The surface at stake is a mixed strip on a chromo domain-containing protein from Astrocoeniina: greasy side chains along a helix and neighboring loops, with charged residues set among them. The binder is a minibinder of 73 residues that lays two helices across it. Both the structures and the outcomes below are computed, not measured: what marks a change as better or worse is a structure prediction model's interface score, not a laboratory assay.

Target sequence: MSDLVGFEVPKMDWTPGPDLLTRFKRFRQKCELLLDGPLKARDGTQKCKYVLLWSGDYGIDLFNTWSLTEDQQKDLKEYWKRFEDHVKPQANHILNRYYLRGLKQNNRP

Starting binder sequence: SRLQLGIDIYRDAFEQRQKAIRRFRAGTATESDRVRFALFSLILQPVLELARTFSDKDKEEFERVRRRLARAS

Structure prediction before any mutation:
């Protein structure tokens, strides 16, 4: 009987859309399952490289725009912060509050 | 660089996969070795896909690294 641990390599789908943040959170979760499991012994630099590979061309291109310091390049938390900032709505919390109250809803597919 | 990213991950995945193969051949493999073989075999595919985006010069360098790893294994 197969184990519940997935052997599927994570792949980020950067397609714009209302579920982009949700797709990123799933991508991160899949990455963390591998990084905390079979890749646990890899160092921070290696883990960051695996995440870059799994993020694909678009994610690598984003990385190249960040101008991270050498210490930041070894810190996976920095990558998650930068990726999440890219995929979440710009921080206009006033607009987000109005959308949550149904002032303007896009519930079409 | 994309070339260095590809080389670094290819080397790591190839060596981990070969480690599992040697333990299977020796009859000392564990469940951890089965996971290692499966995962690192799967990881080689996206590395090869990344390498398809390399310049011709970088593809030659990447292939040279691959051949060196195969000989050492």
């Amino acid at each position: 009987m197969s184990d519940l641990v997935g052997f599927e390599v994570p792949k980020m789908d950067w397609t714009p859309g209302p579920d982009l943040l949700t797709r990123f959170k799933r991508f991160r979760q899949k990455c963390e399952l591998l990084l905390d499991g079979p890749l646990k012994a890899r160092d921070g630099t290696q883990k960051c490289k695996y995440v870059l590979l799994w993020s694909g061309d678009y994610g690598i291109d984003l990385f190249n725009t960040w101008s991270l310091t050498e210490d930041q390049q070894k810190d996976l938390k920095e990558y998650w912060k930068r990726f999440e900032d890219h995929v979440k709505p710009q921080a206009n919390h006033i607009l987000n509050r109005y959308y949550l109250r149904g002032l303007k809803q896009n519930n079409r597919p | 660089s994309r070339l260095q990213l590809g080389i670094d991950i290819y080397r790591d995945a190839f060596e981990q996969r070969q480690k599992a193969i040697r333990r299977f051949r020796a009859g000392t493999a564990t469940e951890s070795d089965r996971v290692r073989f499966a995962l690192f075999s799967l990881i080689l595919q996206p590395v090869l896909e990344l390498a398809r985006t390399f310049s011709d010069k970088d593809k030659e360098e990447f292939e040279r690294v691959r051949r060196r790893l195969a000989r050492a294994s």

In the starting model, helix 1 of the binder runs along the target's K49, Y50, L53, D57 and I60. Binder L5 and I9 supply greasy contact there, while R2 pairs with target D57 and D61, D8 with target K49, and D12 with target R42. Helix 2 is more hydrophobic. Its V35, A38, L39 and L42 sit near target F7, L34, P38 and L39, and its P46, V47 and L50 rest against target L53. Each candidate below is compared with the running best, which at first is this starting design.

### P46→R

P46 lies on helix 2, where its only contact is packing against target L53. The substitution exchanges a compact, rigid residue for a long, charged one.

The candidate is predicted to bind better, and it becomes the running best. R46 still packs on target L53 and also reaches V9 and K11, with hydrogen bonds to the backbone of P10 and W54. The likely reason is that arginine offers both length and hydrogen-bonding groups, which proline's side chain lacks.

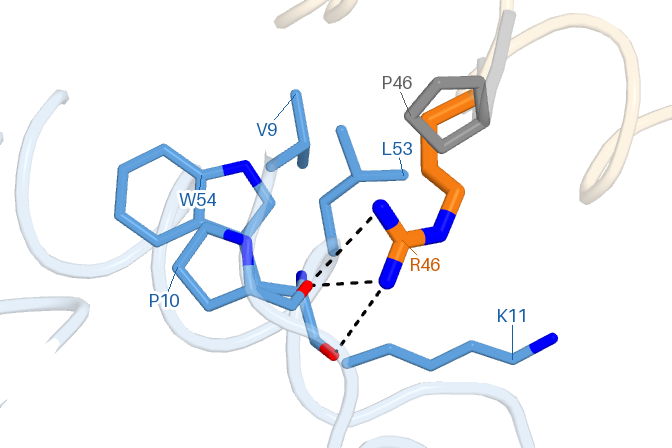
Close-up of P46→R, with the old side chain gray, the new one orange, and target V9, P10, K11, L53 and W54 blue. Dashes in these pictures mark polar contacts in a single prediction; the text goes by what most predictions agree on, which may be fewer bonds.

### L39→M/R46→L/L50→M

All three positions are on helix 2. Binder L39 packs on target L34, P38 and L39; R46 makes the contacts just described; L50 packs on target L53 and I60.

Together, these substitutions are predicted to weaken binding, so the running best stays. M39 keeps its neighbors and adds target F7, but L46 touches only L53 and M50 no longer reaches I60. The lost hydrogen bonds at position 46 may contribute, since leucine's side chain cannot form them, though the trio cannot be separated.

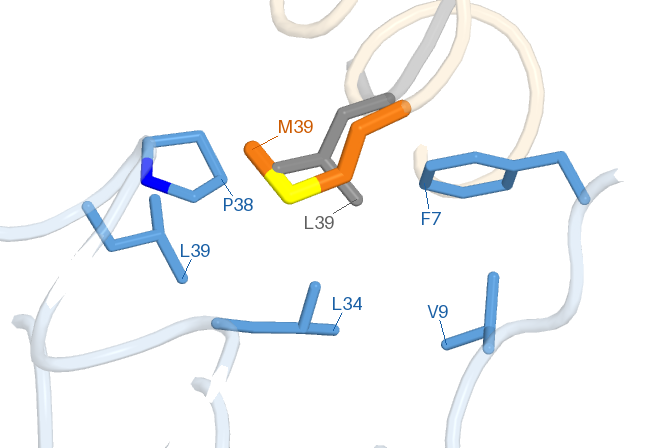
Close-up of L39→M, with target F7, V9, L34, P38 and L39 in blue.

### L5→F/A13→Y/V35→L

Here three side chains grow at once. On helix 1, L5 packs on target K49, L52 and I60, and A13 only brushes Y50. On helix 2, V35 packs on target P38.

Binding is predicted to become much worse, and the running best is kept. The model no longer places the binder reliably, so there are no new contacts to interpret. Added bulk may be hard to fit at one or more of these sites, but the result does not say which.

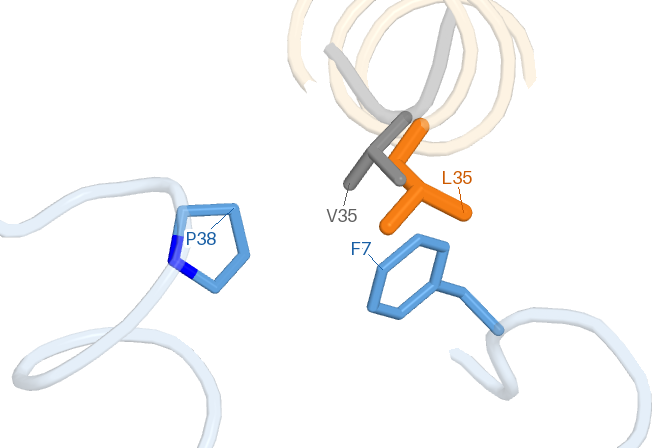
Close-up of V35→L, with the variant laid onto the earlier design's pose and target F7 and P38 in blue.

### L5→Q/L42→I/R46→E

L5 again faces target K49, L52 and I60. L42, on helix 2, packs on target F7 and V9, and R46 holds its packing and backbone hydrogen bonds around L53 and W54.

This candidate is predicted to diminish binding by a large margin and is not carried forward. Its placement is too uncertain for the contacts to be read. One plausible factor is Q5, which would put a polar group where leucine meets the greasy L52 and I60, but the other two changes could matter as much.

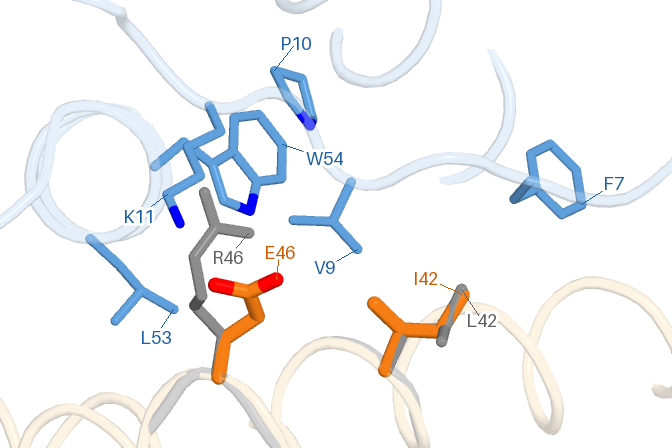
Close-up of R46→E and L42→I, with the variant laid onto the earlier design's pose and target F7, V9, P10, K11, L53 and W54 in blue.

### R36→V/V47→F/L50→F

This set stays on helix 2. R36 has only a marginal contact with target P38, V47 packs on L53, and L50 packs on L53 and I60.

Much worse binding is predicted, and the running best does not change. Once more the model settles on no dependable arrangement. Two phenylalanines arriving together near target L53 could crowd the interface, but that is a guess from size alone, and the contacts cannot confirm it.

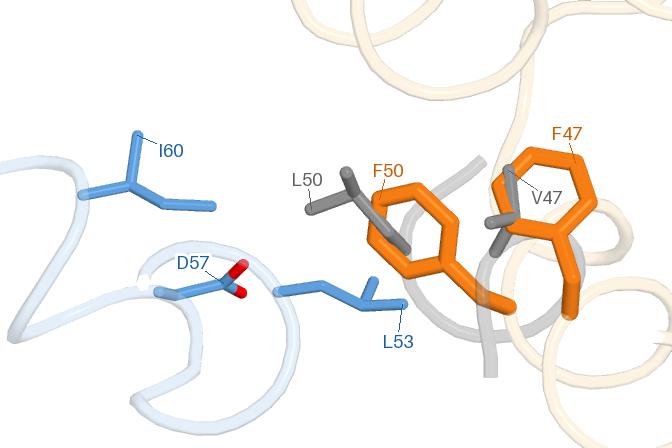
Close-up of L50→F and V47→F, with target L53, D57 and I60 in blue.

### L39→F

Binder L39 is tested alone. It packs on target L34, P38 and L39, and the substitution replaces its branched chain with an aromatic ring.

Predicted binding is about unchanged, so the running best stays in place. F39 packs on the same three target residues, while elsewhere binder D12 gains packing on target R42 and I43 gains packing on V9. This hydrophobic pocket apparently accepts either a leucine or a flat ring.

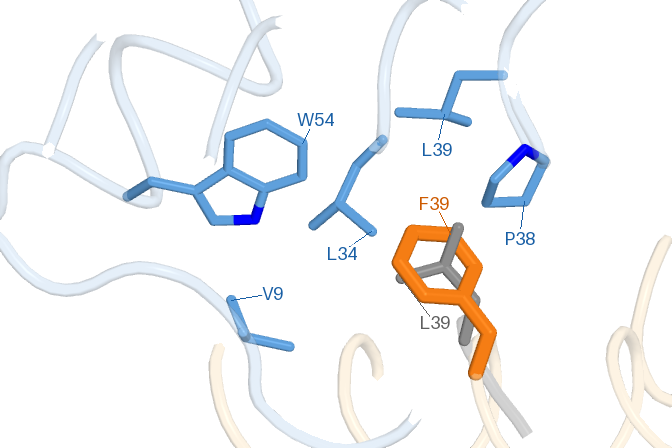
Close-up of L39→F, with target V9, L34, P38, L39 and W54 in blue.

### D12→E/F40→M/V47→I

D12, on helix 1, forms a salt bridge with target R42, a hydrogen bond to Y50 and packing on Q46. On helix 2, F40 packs on target L39 and V47 on L53.

The candidate is predicted to bind much worse and is set aside. The binder moves to a different pose: E12 now pairs with target R97 and packs on I94, M40 makes only slight contact with I94, and I47 has no lasting contact. Glutamate keeps the charge of aspartate but is longer, so the fit at R42 may depend on length as well as charge. The two companion changes leave that open.

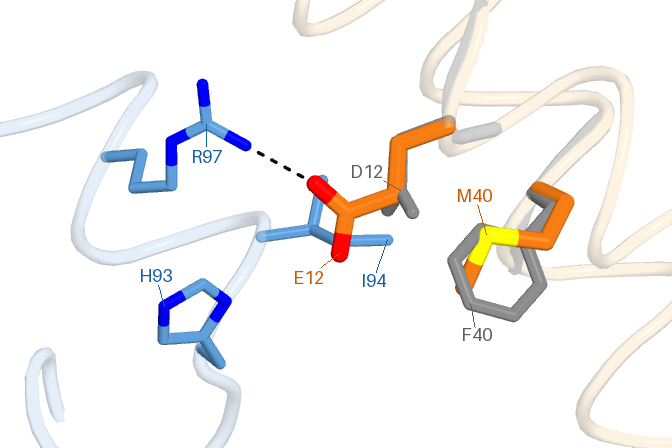
Close-up of D12→E and F40→M, with the old binder laid onto the new pose and target H93, I94 and R97 in blue.

### A38→R

A38 sits on helix 2 near the start of the target chain, with no steady contact in the running best. The substitution adds a long, positively charged side chain.

It is predicted to leave binding about where it was, and the running best remains. R38 forms a hydrogen bond to the backbone of target V5. A single new polar contact at the margin of the interface seems to add little.

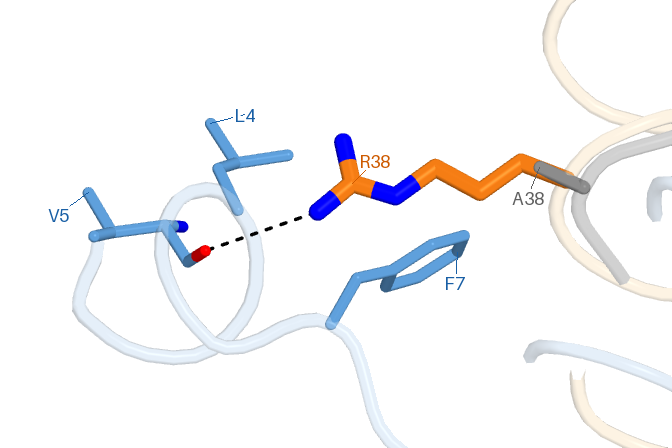
Close-up of A38→R, with target L4, V5 and F7 in blue.

### Q16→S/R46→Q/L50→F

Q16, on helix 1, packs on target R42. R46 packs on target V9, K11 and L53 and bonds to the backbone of P10 and W54, and L50 packs on L53 and I60.

The combination is predicted to strengthen binding and becomes the new running best. S16 hydrogen-bonds to target R42; Q46 keeps V9 and L53 and a hydrogen bond to W54, but gives up K11 and P10; F50 packs on L53 and I60 as leucine did. Binder D12 also gains packing on R42 and Y50, though binder L39 and V47 each lose a contact. A broad aromatic ring suits the greasy pair L53 and I60, but the gain belongs to the set, not to any one member.

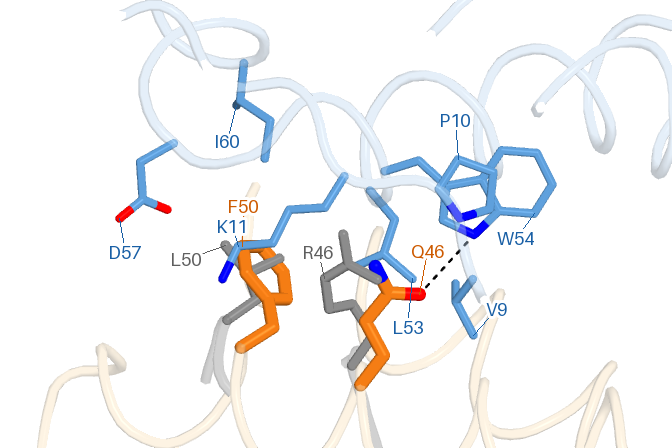
Close-up of R46→Q and L50→F, with target V9, P10, K11, L53, W54, D57 and I60 in blue.

### A38→L

In the new running best, A38 packs on target L4. Leucine makes this spot larger and greasier.

Predicted binding holds about level, and the candidate is not adopted. L38 packs on target F7 instead of L4. One greasy contact seems to have been traded for another, which would fit the flat result.

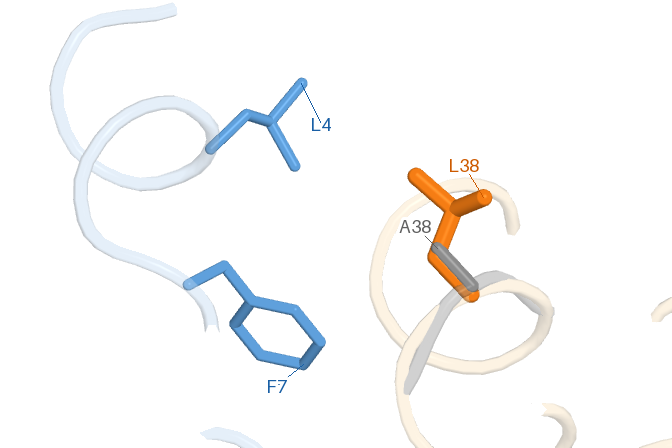
Close-up of A38→L, with target L4 and F7 in blue.

### R2→Y/D12→L/A13→M

All three positions are on helix 1. R2 forms a salt bridge with target D57; D12 pairs with R42, packs on R42 and Y50 and hydrogen-bonds to Y50; A13 makes slight contact with Y50.

Binding is predicted to weaken greatly, and the running best stands. No trustworthy pose emerges. The substitutions remove the charged partners of both D57 and R42, a likely handicap, although the larger residue at position 13 may share the blame.

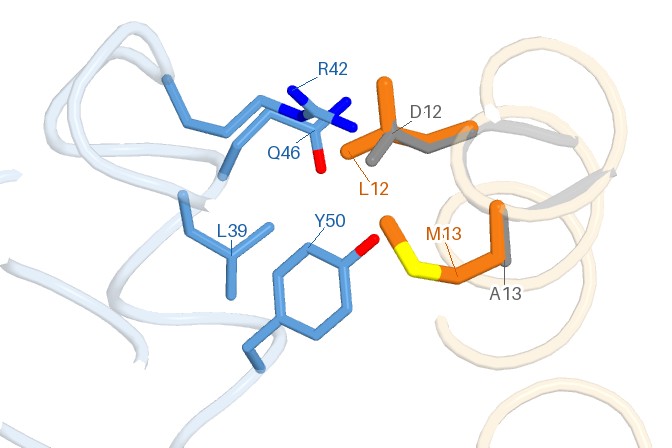
Close-up of D12→L and A13→M, with the variant laid onto the earlier design's pose and target L39, R42, Q46 and Y50 in blue.

### L5→V

L5 is now changed by itself. It packs on target K49, L52 and I60, and valine is a shorter version of the same greasy character.

The candidate is predicted to bind worse, leaving the running best as it was. V5 packs only on target L53. Other residues pick up contacts, among them R2 on I60 and V47 on L53, yet they do not make up the difference. Valine is probably too small to fill the space that leucine occupies.

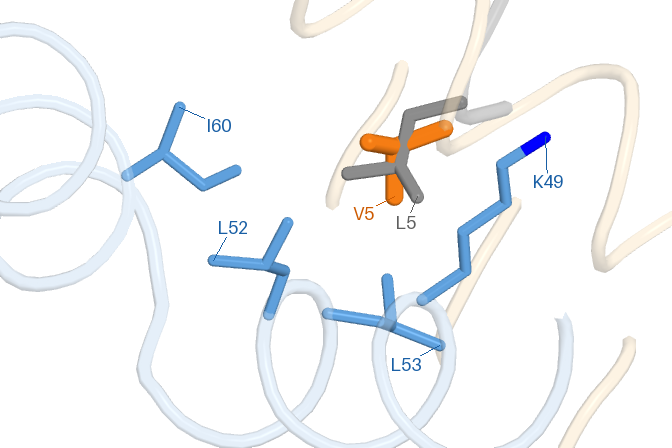
Close-up of L5→V, with target K49, L52, L53 and I60 in blue.

### L39→I/L42→V/F50→N

On helix 2, binder L39 packs on target L34 and P38, L42 lightly meets F7 and V9, and F50 packs on L53 and I60.

These substitutions are predicted to diminish binding, and the running best is retained. I39 adds target F7 and V42 packs on L4 and F7, but N50 keeps only a faint contact with L53. Small, polar asparagine is a poor match for that greasy patch and is the likeliest weak point, though it was not tried alone.

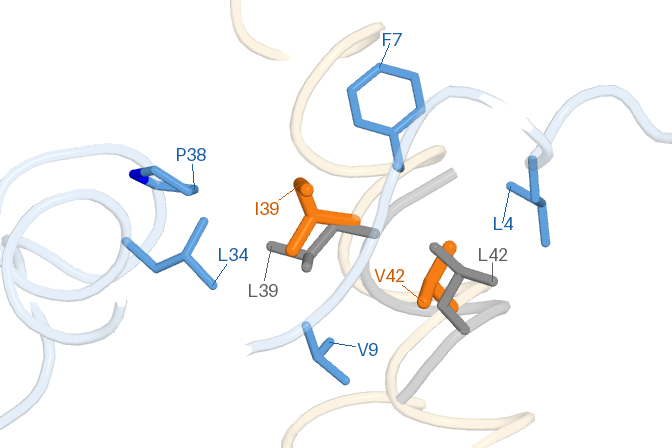
Close-up of L39→I and L42→V, with target L4, F7, V9, L34 and P38 in blue.

### A13→F

A13 lies on helix 1, just grazing target Y50. This single substitution puts a large ring in place of a methyl group.

Much worse binding is predicted, so alanine stays. F13 does pack on target L39 and Y50, but D12 loses its packing on R42, F40 its packing on target L39, and I43 its packing on Y50. The ring probably takes up room that its neighbors need.

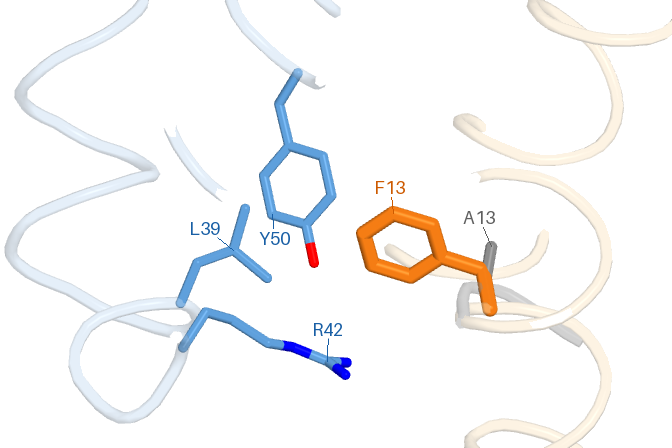
Close-up of A13→F, with target L39, R42 and Y50 in blue.

### R2→I/D12→T/E31→D

R2 pairs with target D57, and D12 with R42, next to Y50. E31, on helix 2, has no steady contact with the target.

The candidate is predicted to bind much worse and goes no further. I2 hardly meets target I60, T12 turns to Q46 with a hydrogen bond and packing, and D31 remains without contact. Both salt bridges disappear because isoleucine and threonine carry no charge, which is the probable cause, though the two losses cannot be weighed separately.

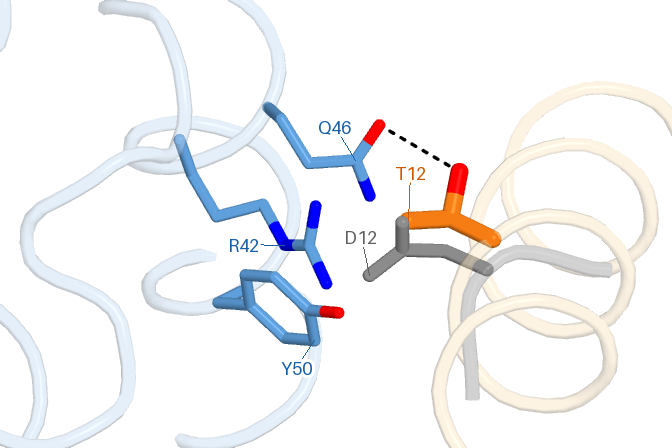
Close-up of D12→T, with target R42, Q46 and Y50 in blue.

### I9→L

I9 sits on helix 1 and packs on target K49 and Y50. Leucine has the same size and greasiness, with its branch placed differently.

Binding is predicted to stay about the same, and the running best does not move. L9 keeps K49 and Y50 and adds L53, which V47 also now touches. The extra packing brings no clear benefit, and the contacts do not explain why.

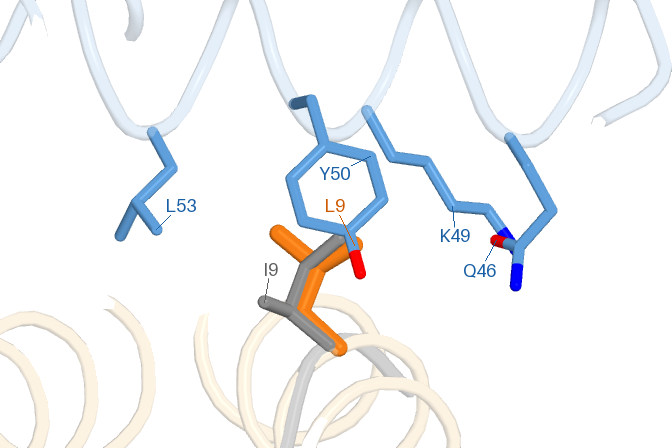
Close-up of I9→L, with target Q46, K49, Y50 and L53 in blue.

### D8→N

D8, on helix 1, packs on target K49 and forms a salt bridge with it. Asparagine keeps nearly the same shape but drops the charge.

The candidate is predicted to bind about equally well, so it does not replace the running best. N8 still packs on target K49 and forms a hydrogen bond to Q46. That new bond may offset the lost charge pairing.

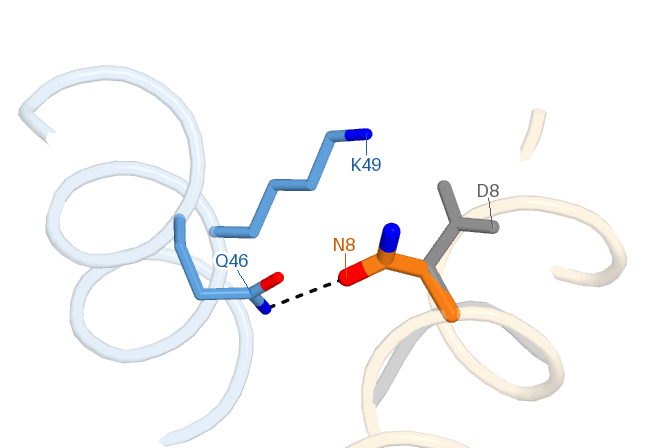
Close-up of D8→N, with target Q46 and K49 in blue.

### R34→V/A38→F/Q46→Y

These positions are on helix 2. R34 has no steady contact, A38 packs on target L4, and Q46 packs on V9 and L53 with a hydrogen bond to W54.

Little change in binding is predicted, and the running best is kept. V34 remains without contact and F38 still packs on L4. Y46 packs on V9, L53 and W54 and hydrogen-bonds to the backbone of L53. Tyrosine can be both greasy and polar, which may be why it stands in for glutamine here.

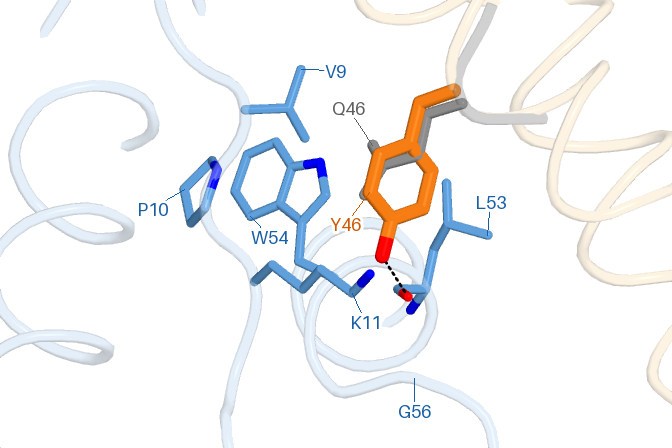
Close-up of Q46→Y, with target V9, P10, K11, L53, W54 and G56 in blue.

### What this target wants from a binder

The overall best is the design from Q16→S/R46→Q/L50→F. It differs from the start at positions 16, 46 and 50, and is predicted to bind better than the start.

Final binder sequence: SRLQLGIDIYRDAFESRQKAIRRFRAGTATESDRVRFALFSLILQQVLEFARTFSDKDKEEFERVRRRLARAS

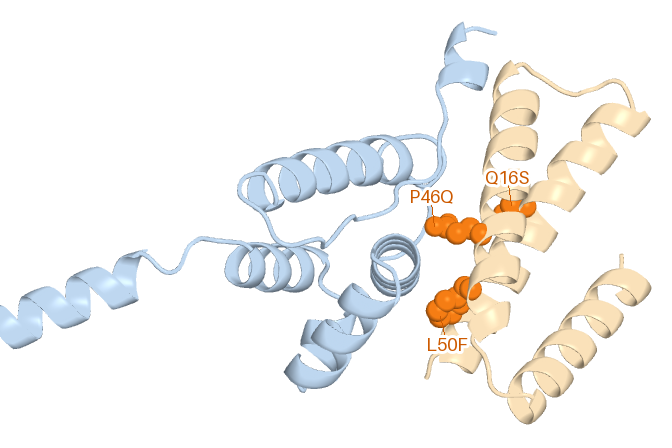
The whole final complex, with the target pale blue, the binder pale orange, and the side chains that differ from the start shown as orange spheres.

The predictions favor a helix 1 that is greasy and charged by turns. Position 5 wants leucine: valine alone is predicted to be worse, and phenylalanine and glutamine appear only in much worse sets. Position 9 accepts isoleucine or leucine. Position 13 should stay small, since phenylalanine alone is predicted to cost a great deal. Keeping D12 opposite target R42 and R2 opposite D57 is the cautious choice, because every set that changes them is predicted to be much worse, though neither was tested alone. At position 8 the charge looks optional.

On helix 2, position 46 favors a side chain that can both pack and hydrogen-bond. Arginine improves on proline by itself, and glutamine and tyrosine appear in sets that hold up, while leucine and glutamate appear in sets that do not. Position 50, facing target L53 and I60, calls for a large greasy residue. Phenylalanine is in the best design, although it also appears in one much worse set; methionine and asparagine appear only in worse ones. Position 39 takes leucine or phenylalanine equally well, and position 38 tolerates many side chains with little gain.

What to avoid, then, is bulk at position 13, a shortened side chain at position 5, and the loss of charge opposite target R42 and D57, with the last resting on combined changes only.